Interviewer: We start with a nanobody against a lysozyme from Pseudomonadota.

Target: MDWPINQAGVELLKQWEGCRLTAYQDIVGVWTIGWGRTTDVQEGDTCTQEQADEWLREELVGFRDAVLKACTKPPTPNELSALTVFAYNVGVRAMTQSTALRRHNNGDPEGCIEAMKWFNMAGGRVVKGLIARRHAEAVLYQA

Starting design: DVQLVESGGGLVQPGGSLRLSCAASESLASIFVVAWYRQGPGEQRELVAVILGGGGAAYADSVKGRFTISRDNAKNMVYLLMSNLRPEDTAVYYCNRGLKEPWGQGTQVTVSS

Modelled complex:
């Protein structure tokens, strides 16, 4: 499979995103399958791992393209992959408006990863899993 | 599912060193991110260090320069080498695959003069 980000980025993303091959309902009752697909999903649907990965690959193209467009300093493959995984979690708008991106664009990689670590909240509270995720993304960025 | 089990805790004096171990029940290579966390008395669990499958690592500011995380996929082990220990490092230490339930029992580290 031809991923739009490097293998380390894919592995990192899959660490925190869950994949199920049989449709399930999320906490608000939305039918979900694969790495989080909700389009045309109903009870009893199944997929293969390969199909789930192809859906994820297609979604990641959009995130990678948005990140690359926002980078005025050309990113390395590791930098692009880390920022894409970051944008996948926090959203493209949040990433493109972030101090992290500005610092990347200003040639300040240490400042970039520090600002990425500021994104550790969901629903108005600090989420410990996001702290670990931000540190892992920072490692990939500077790898 | 691969289980991670902590060991190697103990009582040490300030300035001392200790190496914690995190044993994977099956192939550690299947777990791309492993992290060490700690929880002190009456405190919230906090990140200490993280290591990726390729060996890259990052640390919380409070332990940077004193702690070293490493992994040995062939032995299915992740280690946390703690040096220059301080009383505030006293905690139960846990290894985990990115703050996912369930947590292990942890291993107690006590730094006391």
């Amino acid at each position: 499979m031809d991923w739009p980000i490097n293998q380390a980025g894919v592995e990192l993303l899959k660490q925190w995103e869950g994949c199920r091959l049989t449709a399930y309902q999320d906490i608000v009752g939305v039918w979900t399958i694969g790495w989080g697909r909700t389009t045309d999903v109903q009870e009893g649907d199944t997929c293969t791992q390969e199909q789930a990965d192809e859906w994820l690959r297609e979604e990641l193209v959009g995130f990678r393209d948005a990140v690359l467009k926002a980078c005025t300093k050309p990113p390395t493959p590791n930098e692009l992959s880390a920022l894409t995984v970051f944008a996948y979690n926090v959203g493209v708008r949040a990433m493109t408006q972030s101090t992290a991106l500005r610092r990347h664009n200003n040639g300040d990689p240490e400042g970039c990863i520090e600002a990425m670590k500021w994104f550790n909240m969901a629903g108005g509270r600090v989420v410990k899993g996001l702290i670990a995720r931000r540190h892992a993304e920072a490692v990939l960025y500077q790898a | 599912d691969v289980q991670l089990v902590e060991s190697g805790g103990g009582l040490v004096q300030p300035g001392g060193s200790l190496r914690l171990s995190c044993a994977a029940s099956e192939s550690l290579a299947s777990i791309f991110v492993v992290a060490w966390y700690r929880q002190g008395p009456g405190e919230q669990r906090e990140l200490v260090a993280v290591i990726l499958g390729g060996g890259g690592a990052a640390y919380a500011d409070s332990v940077k320069g004193r702690f070293t995380i490493s992994r040995d996929n062939a032995k299915n082990m992740v280690y946390l080498l703690m040096s220059n220990l301080r009383p505030e490092d006293t905690a139960v230490y846990y290894c985990n695959r990115g703050l996912k339930e369930p947590w292990g029992q942890g291993t107690q580290v006590t730094v006391s003069s």

How does it sit?

Designer: It lies across target helices. In CDR1, Phe32 rests against the target's Ala8, Glu11 and Leu12, and Val33 against Gln15, Trp16 and Ala136. Framework Leu47 and CDR2 cover the target helix around His135, while CDR3 reaches target Gln15, Trp16, Lys128 and Gly129. Numbering is sequential along each chain, with no antibody scheme. All structures and outcomes here are computed predictions, untested by experiment.

Interviewer: How would you describe the impact of the binder mutation V33F on binding?

Designer: Strongly negative, by prediction. Val33 nestles against the target and makes a backbone hydrogen bond to its Gln15. With phenylalanine, no reliable binding arrangement emerges, suggesting the ring is too large. The starting design remains the current lead.

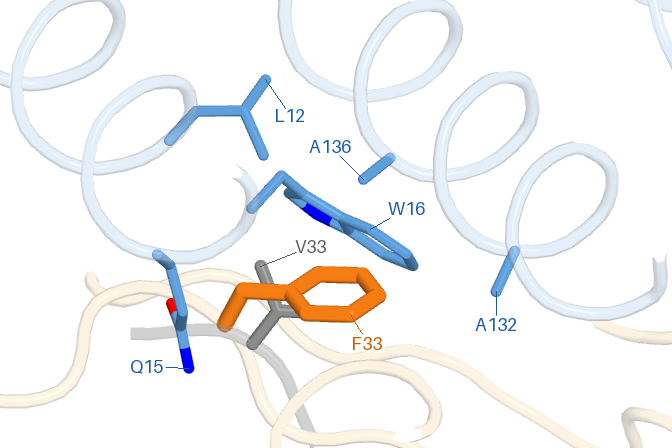
V33F near target Gln15, Trp16 and Ala136, with the old side chain gray, the new one orange and target residues blue. These views use one predicted model apiece and draw its polar contacts as dashes; the discussion ignores those that don't recur across predictions.

Interviewer: Describe the change in predicted affinity from G53L with E101S.

Designer: Predicted affinity rises, and this candidate becomes the current lead. Neither position holds a consistent target contact, before or after. Elsewhere, binder Val50 gains packing against target Ala132, while binder Leu52 and Leu99 lose theirs with target Leu140 and Lys128, respectively. These shifts don't clearly explain the gain.

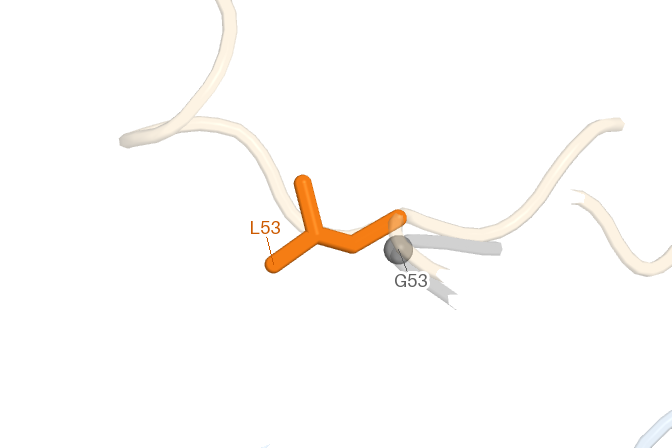
G53L, with no target residue near enough to draw.

Interviewer: True or false: against the current lead, I31P, G56S and L99V together change binding very little.

Designer: False; predicted binding deteriorates sharply. Binder Ile31 and Gly56 only graze target Gln15 and Val139, while binder Leu99 lies against target Trp16 and Gly129. The candidate cannot be placed confidently, and no single mutation can be blamed.

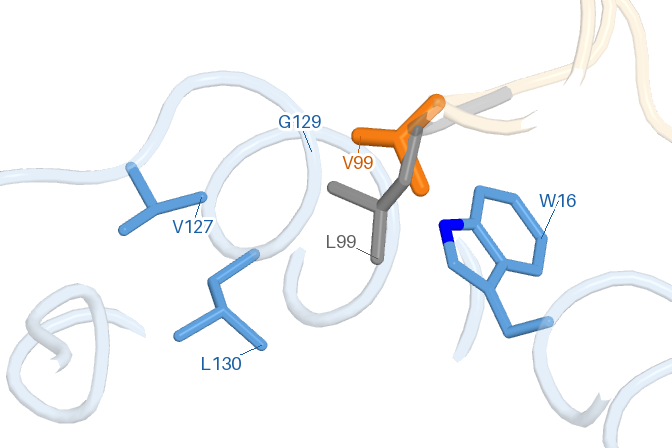
L99V beside target Trp16, Val127, Gly129 and Leu130.

Interviewer: What impact does F32P have?

Designer: A very negative one is predicted. Proline touches target Glu11 and Gln15, but loses phenylalanine's packing with Ala8 and Leu12 and its backbone hydrogen bond to Gln15. Its small ring and missing backbone NH could both matter. A new contact between binder Arg45 and target Lys128 doesn't compensate.

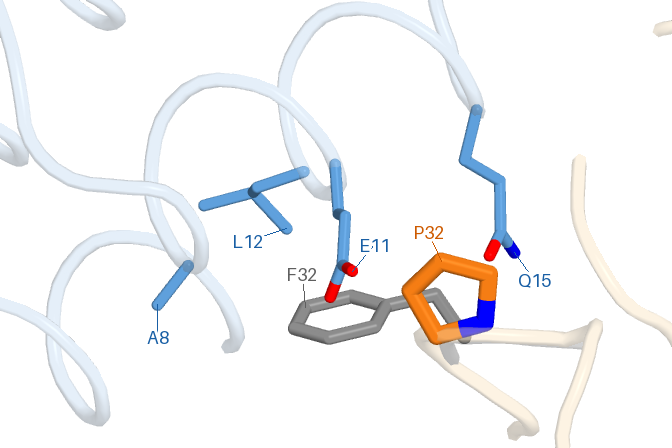
F32P beside target Ala8, Glu11, Leu12 and Gln15.

Interviewer: How does predicted affinity change with L52H and Y59F?

Designer: It falls steeply. In the current lead, Leu52 meets target Ala136 and Val139, and binder Tyr59 brushes target His135. The candidate has no dependable placement. Polar histidine may suit leucine's hydrophobic patch poorly, though its effect isn't isolated.

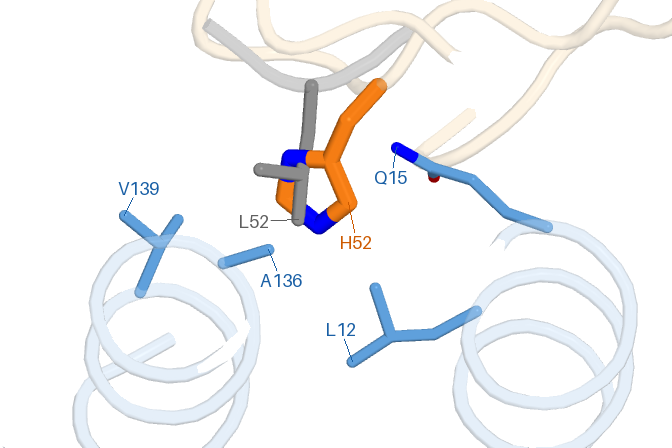
L52H near target Leu12, Gln15, Ala136 and Val139.

Interviewer: True or false: I31L with Y59Q makes little difference.

Designer: False; modelled binding weakens. Both positions keep their marginal contacts, with target Gln15 and His135 respectively, but binder Ala58 stops packing against that histidine. The cost may therefore be indirect.

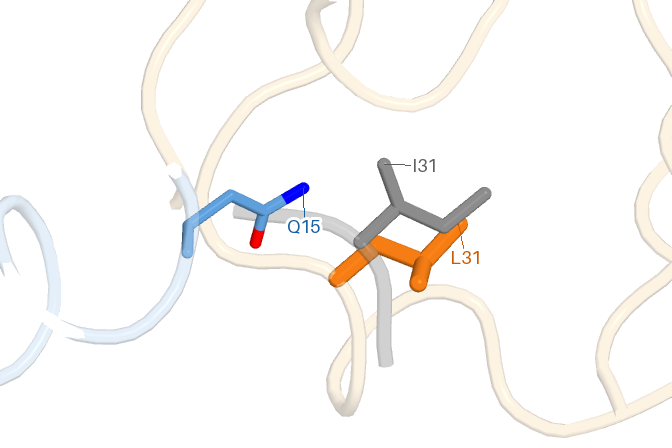
I31L beside target Gln15.

Interviewer: How would you describe the impact of L99I?

Designer: Negligible, by prediction, so the current lead stays. Isoleucine rests against target Trp16 and Gly129 just as leucine does, consistent with their similar size and hydrophobicity.

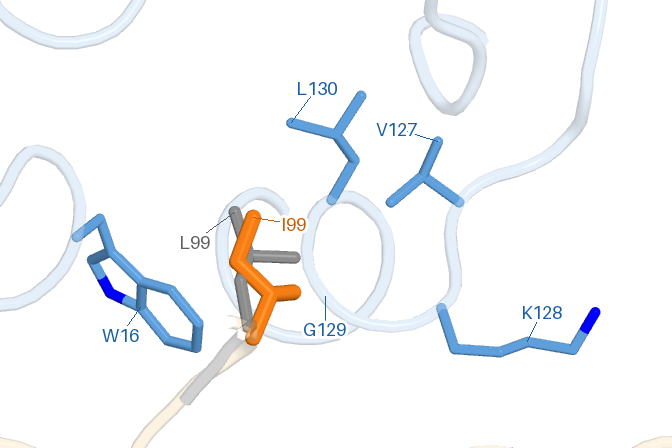
L99I near target Trp16, Lys128 and Gly129.

Interviewer: Describe the change in predicted affinity from L52W with G56I.

Designer: It drops a long way. Binder Leu52 fits against target Ala136 and Val139, with binder Gly56 at that valine's edge. Enlarging both leaves no convincing complex, perhaps through crowding.

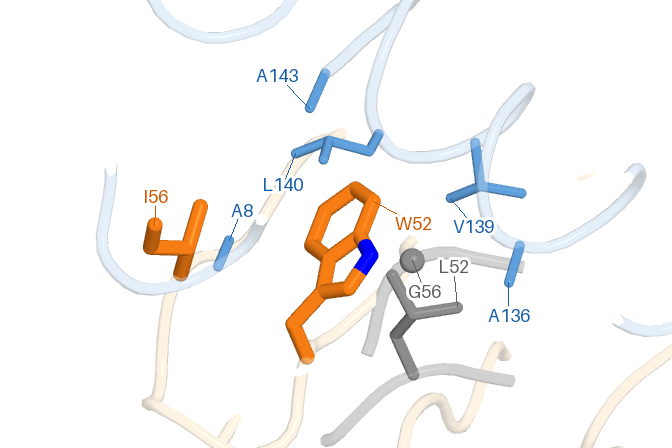
L52W and G56I near target Ala136, Val139, Leu140 and Ala143.

Interviewer: True or false: L52P, Y59H and L99Y leave binding much the same.

Designer: False; expected binding is far worse. The mutations replace the leucines facing target Ala136 and Val139 in one patch and Trp16 and Gly129 in another. Disturbing both could explain why the candidate finds no reliable fit.

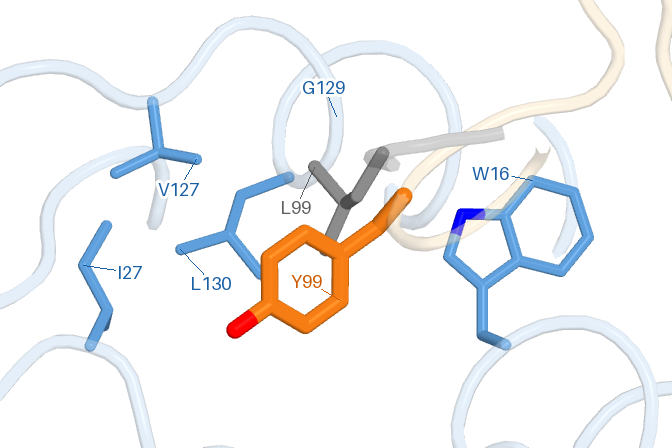
L99Y near target Trp16, Ile27 and Gly129.

Interviewer: What is the impact of F32L with G56F?

Designer: Heavily negative, the predictions say. The aromatic ring against target Ala8, Glu11 and Leu12 goes, and a ring appears where glycine skims target Val139. Either change might explain the uncertain placement that follows.

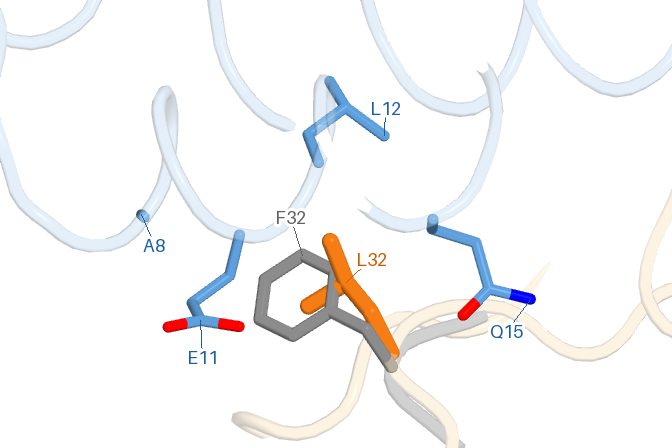
F32L beside target Ala8, Glu11, Leu12 and Gln15.

Interviewer: What happens to predicted affinity with I31V, F32I and A57L?

Designer: It falls sharply, with no trustworthy arrangement. Binder Ile31 and Ala57 scarcely reach target Gln15 and Val139, whereas binder Phe32 is well seated. Losing its broad ring is a plausible cause, though the mutations aren't separated.

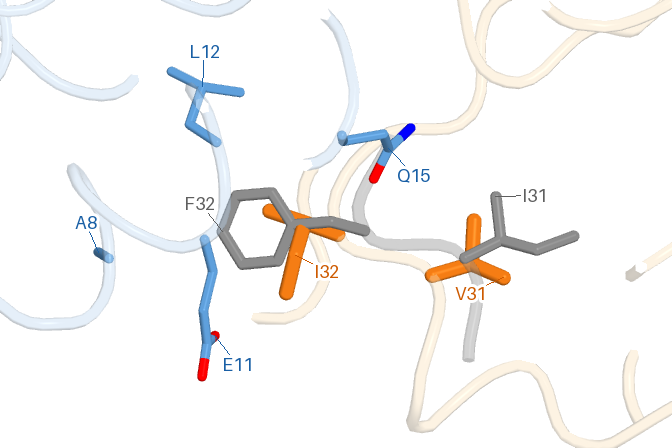
F32I and I31V near target Ala8, Glu11, Leu12 and Gln15.

Interviewer: True or false: L99D changes binding very little.

Designer: False; predicted binding improves, making this the current lead. Aspartate gives up leucine's contact with target Trp16, but lies against Lys128 and Gly129 and hydrogen-bonds to the Gly129 backbone. Binder Gly98 also gains a backbone hydrogen bond to target Trp16. A short hydrogen-bond acceptor seems to suit this spot, and the nearby lysine may favor its negative charge.

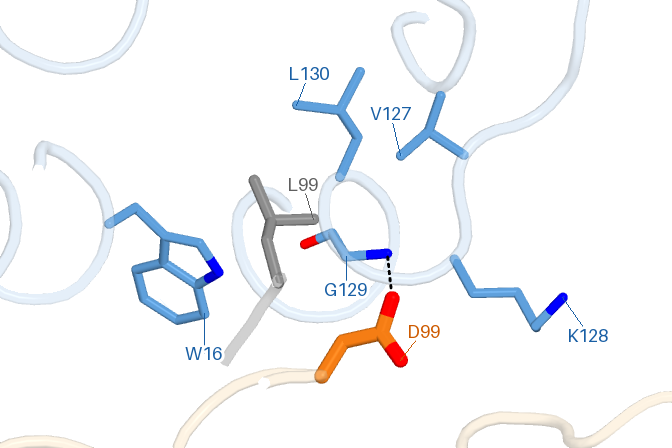
L99D near target Trp16, Lys128 and Gly129.

Interviewer: How would you describe the impact of V50S, G56E and Y59H?

Designer: Strongly negative, as modelled. Ser50 trades valine's packing against target Ala132 and His135 for a hydrogen bond to that histidine, which binder His59 only grazes. Binder Glu56 reaches target Ala143. Meanwhile, binder Leu47 loses target Ile131 and Ala132, and binder Leu52 swaps target Ala136 for Leu140. The new contacts apparently cannot repay the lost hydrophobic packing.

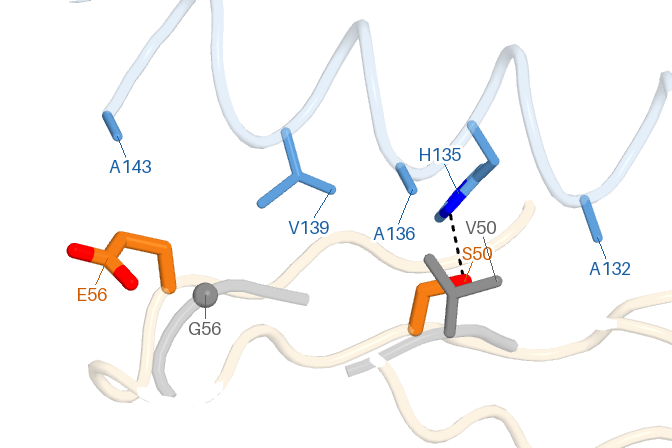
V50S and G56E near target Ala132, His135, Val139 and Ala143.

Interviewer: Describe the change in predicted affinity from V33I with D99N.

Designer: It plunges, and the candidate has no clear placement. Isoleucine adds bulk where valine meets target Gln15, Trp16 and Ala136, while asparagine removes the charge beside target Lys128 and Gly129. Either modest change could be responsible.

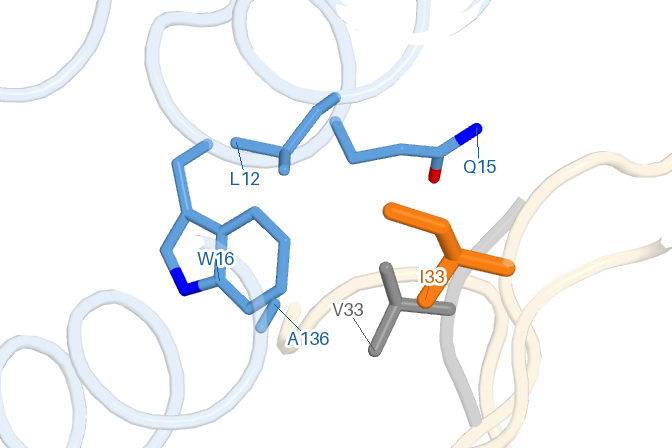
V33I beside target Leu12, Gln15, Trp16 and Ala136.

Interviewer: True or false: A29S, A58S and S101N hardly alter binding.

Designer: False; computed binding improves, and all three enter the current lead. Ser58 keeps alanine's packing against target His135 and adds a hydrogen bond to it. Binder positions 29 and 101 have no lasting target contact either way. The added bond is a plausible explanation, but no candidate isolates it.

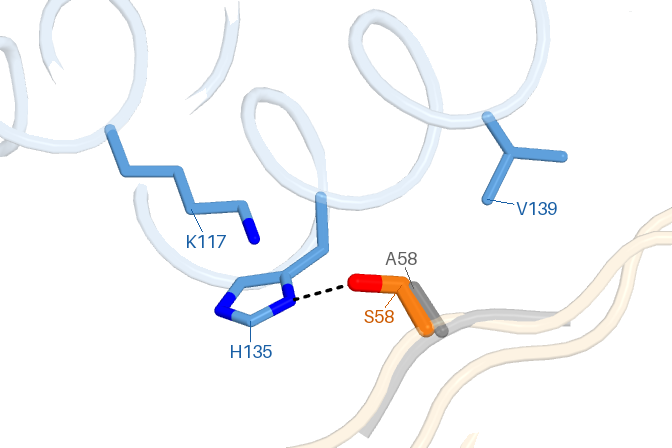
A58S near target Lys117, His135 and Val139.

Interviewer: What impact do V33H, Y59H and R97Y have?

Designer: A large negative one is predicted. Binder Val33 and Arg97 both make backbone hydrogen bonds to target Gln15, and binder Tyr59 skims target His135. The candidate yields no credible complex, possibly because the new rings disturb the fit around that glutamine.

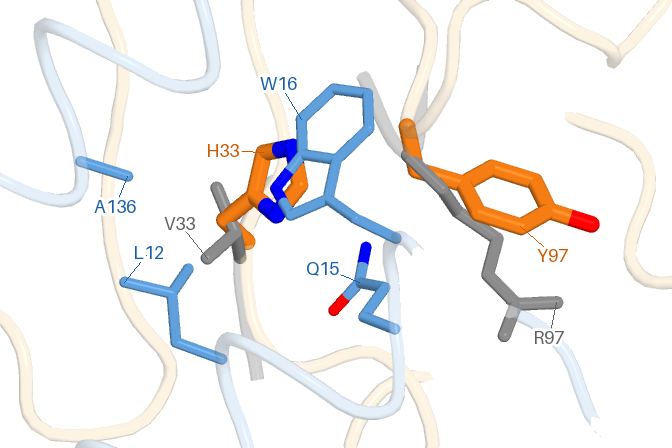
V33H and R97Y near target Leu12, Gln15, Trp16 and Ala136.

Interviewer: Which design comes out best overall?

Designer: The one carrying A29S, G53L, A58S, L99D and E101N relative to the start. Its predicted binding is far better than the starting design's, and its interface is modelled confidently.

Final design: DVQLVESGGGLVQPGGSLRLSCAASESLSSIFVVAWYRQGPGEQRELVAVILLGGGASYADSVKGRFTISRDNAKNMVYLLMSNLRPEDTAVYYCNRGDKNPWGQGTQVTVSS

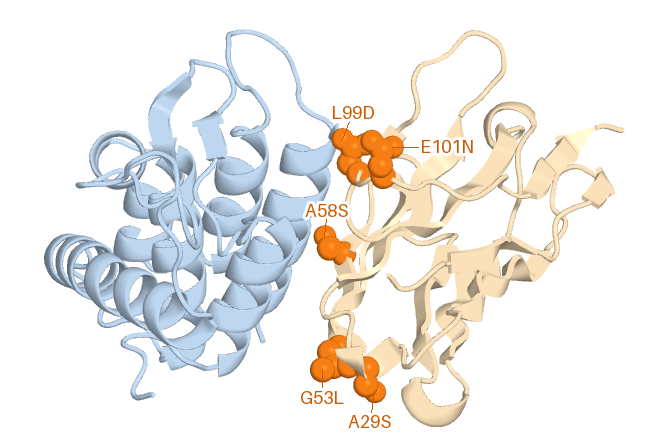
The final complex, with the target pale blue, the binder pale orange and side chains that differ from the start as orange spheres.

Interviewer: What does this target want from a binder?

Designer: The predictions favor phenylalanine at binder position 32, against target Ala8, Glu11 and Leu12, and a compact valine at 33, with backbone hydrogen bonds from CDR1 and CDR3 around target Gln15 and Trp16. They favor keeping the binder's hydrophobic Leu47, Val50 and Leu52 along the target helix from Ile131 to Val139. Small polar side chains seem welcome where they add a hydrogen bond while staying packed: binder Ser58 at target His135, and binder Asp99 at target Gly129.

They disfavor extra bulk at binder position 33 and proline at 32. Other replacements at 32, and changes at 50, 52, 56 or 59, also fare poorly, though only ever alongside other mutations. In general, they argue against giving up established hydrophobic packing along that helix for a new polar contact.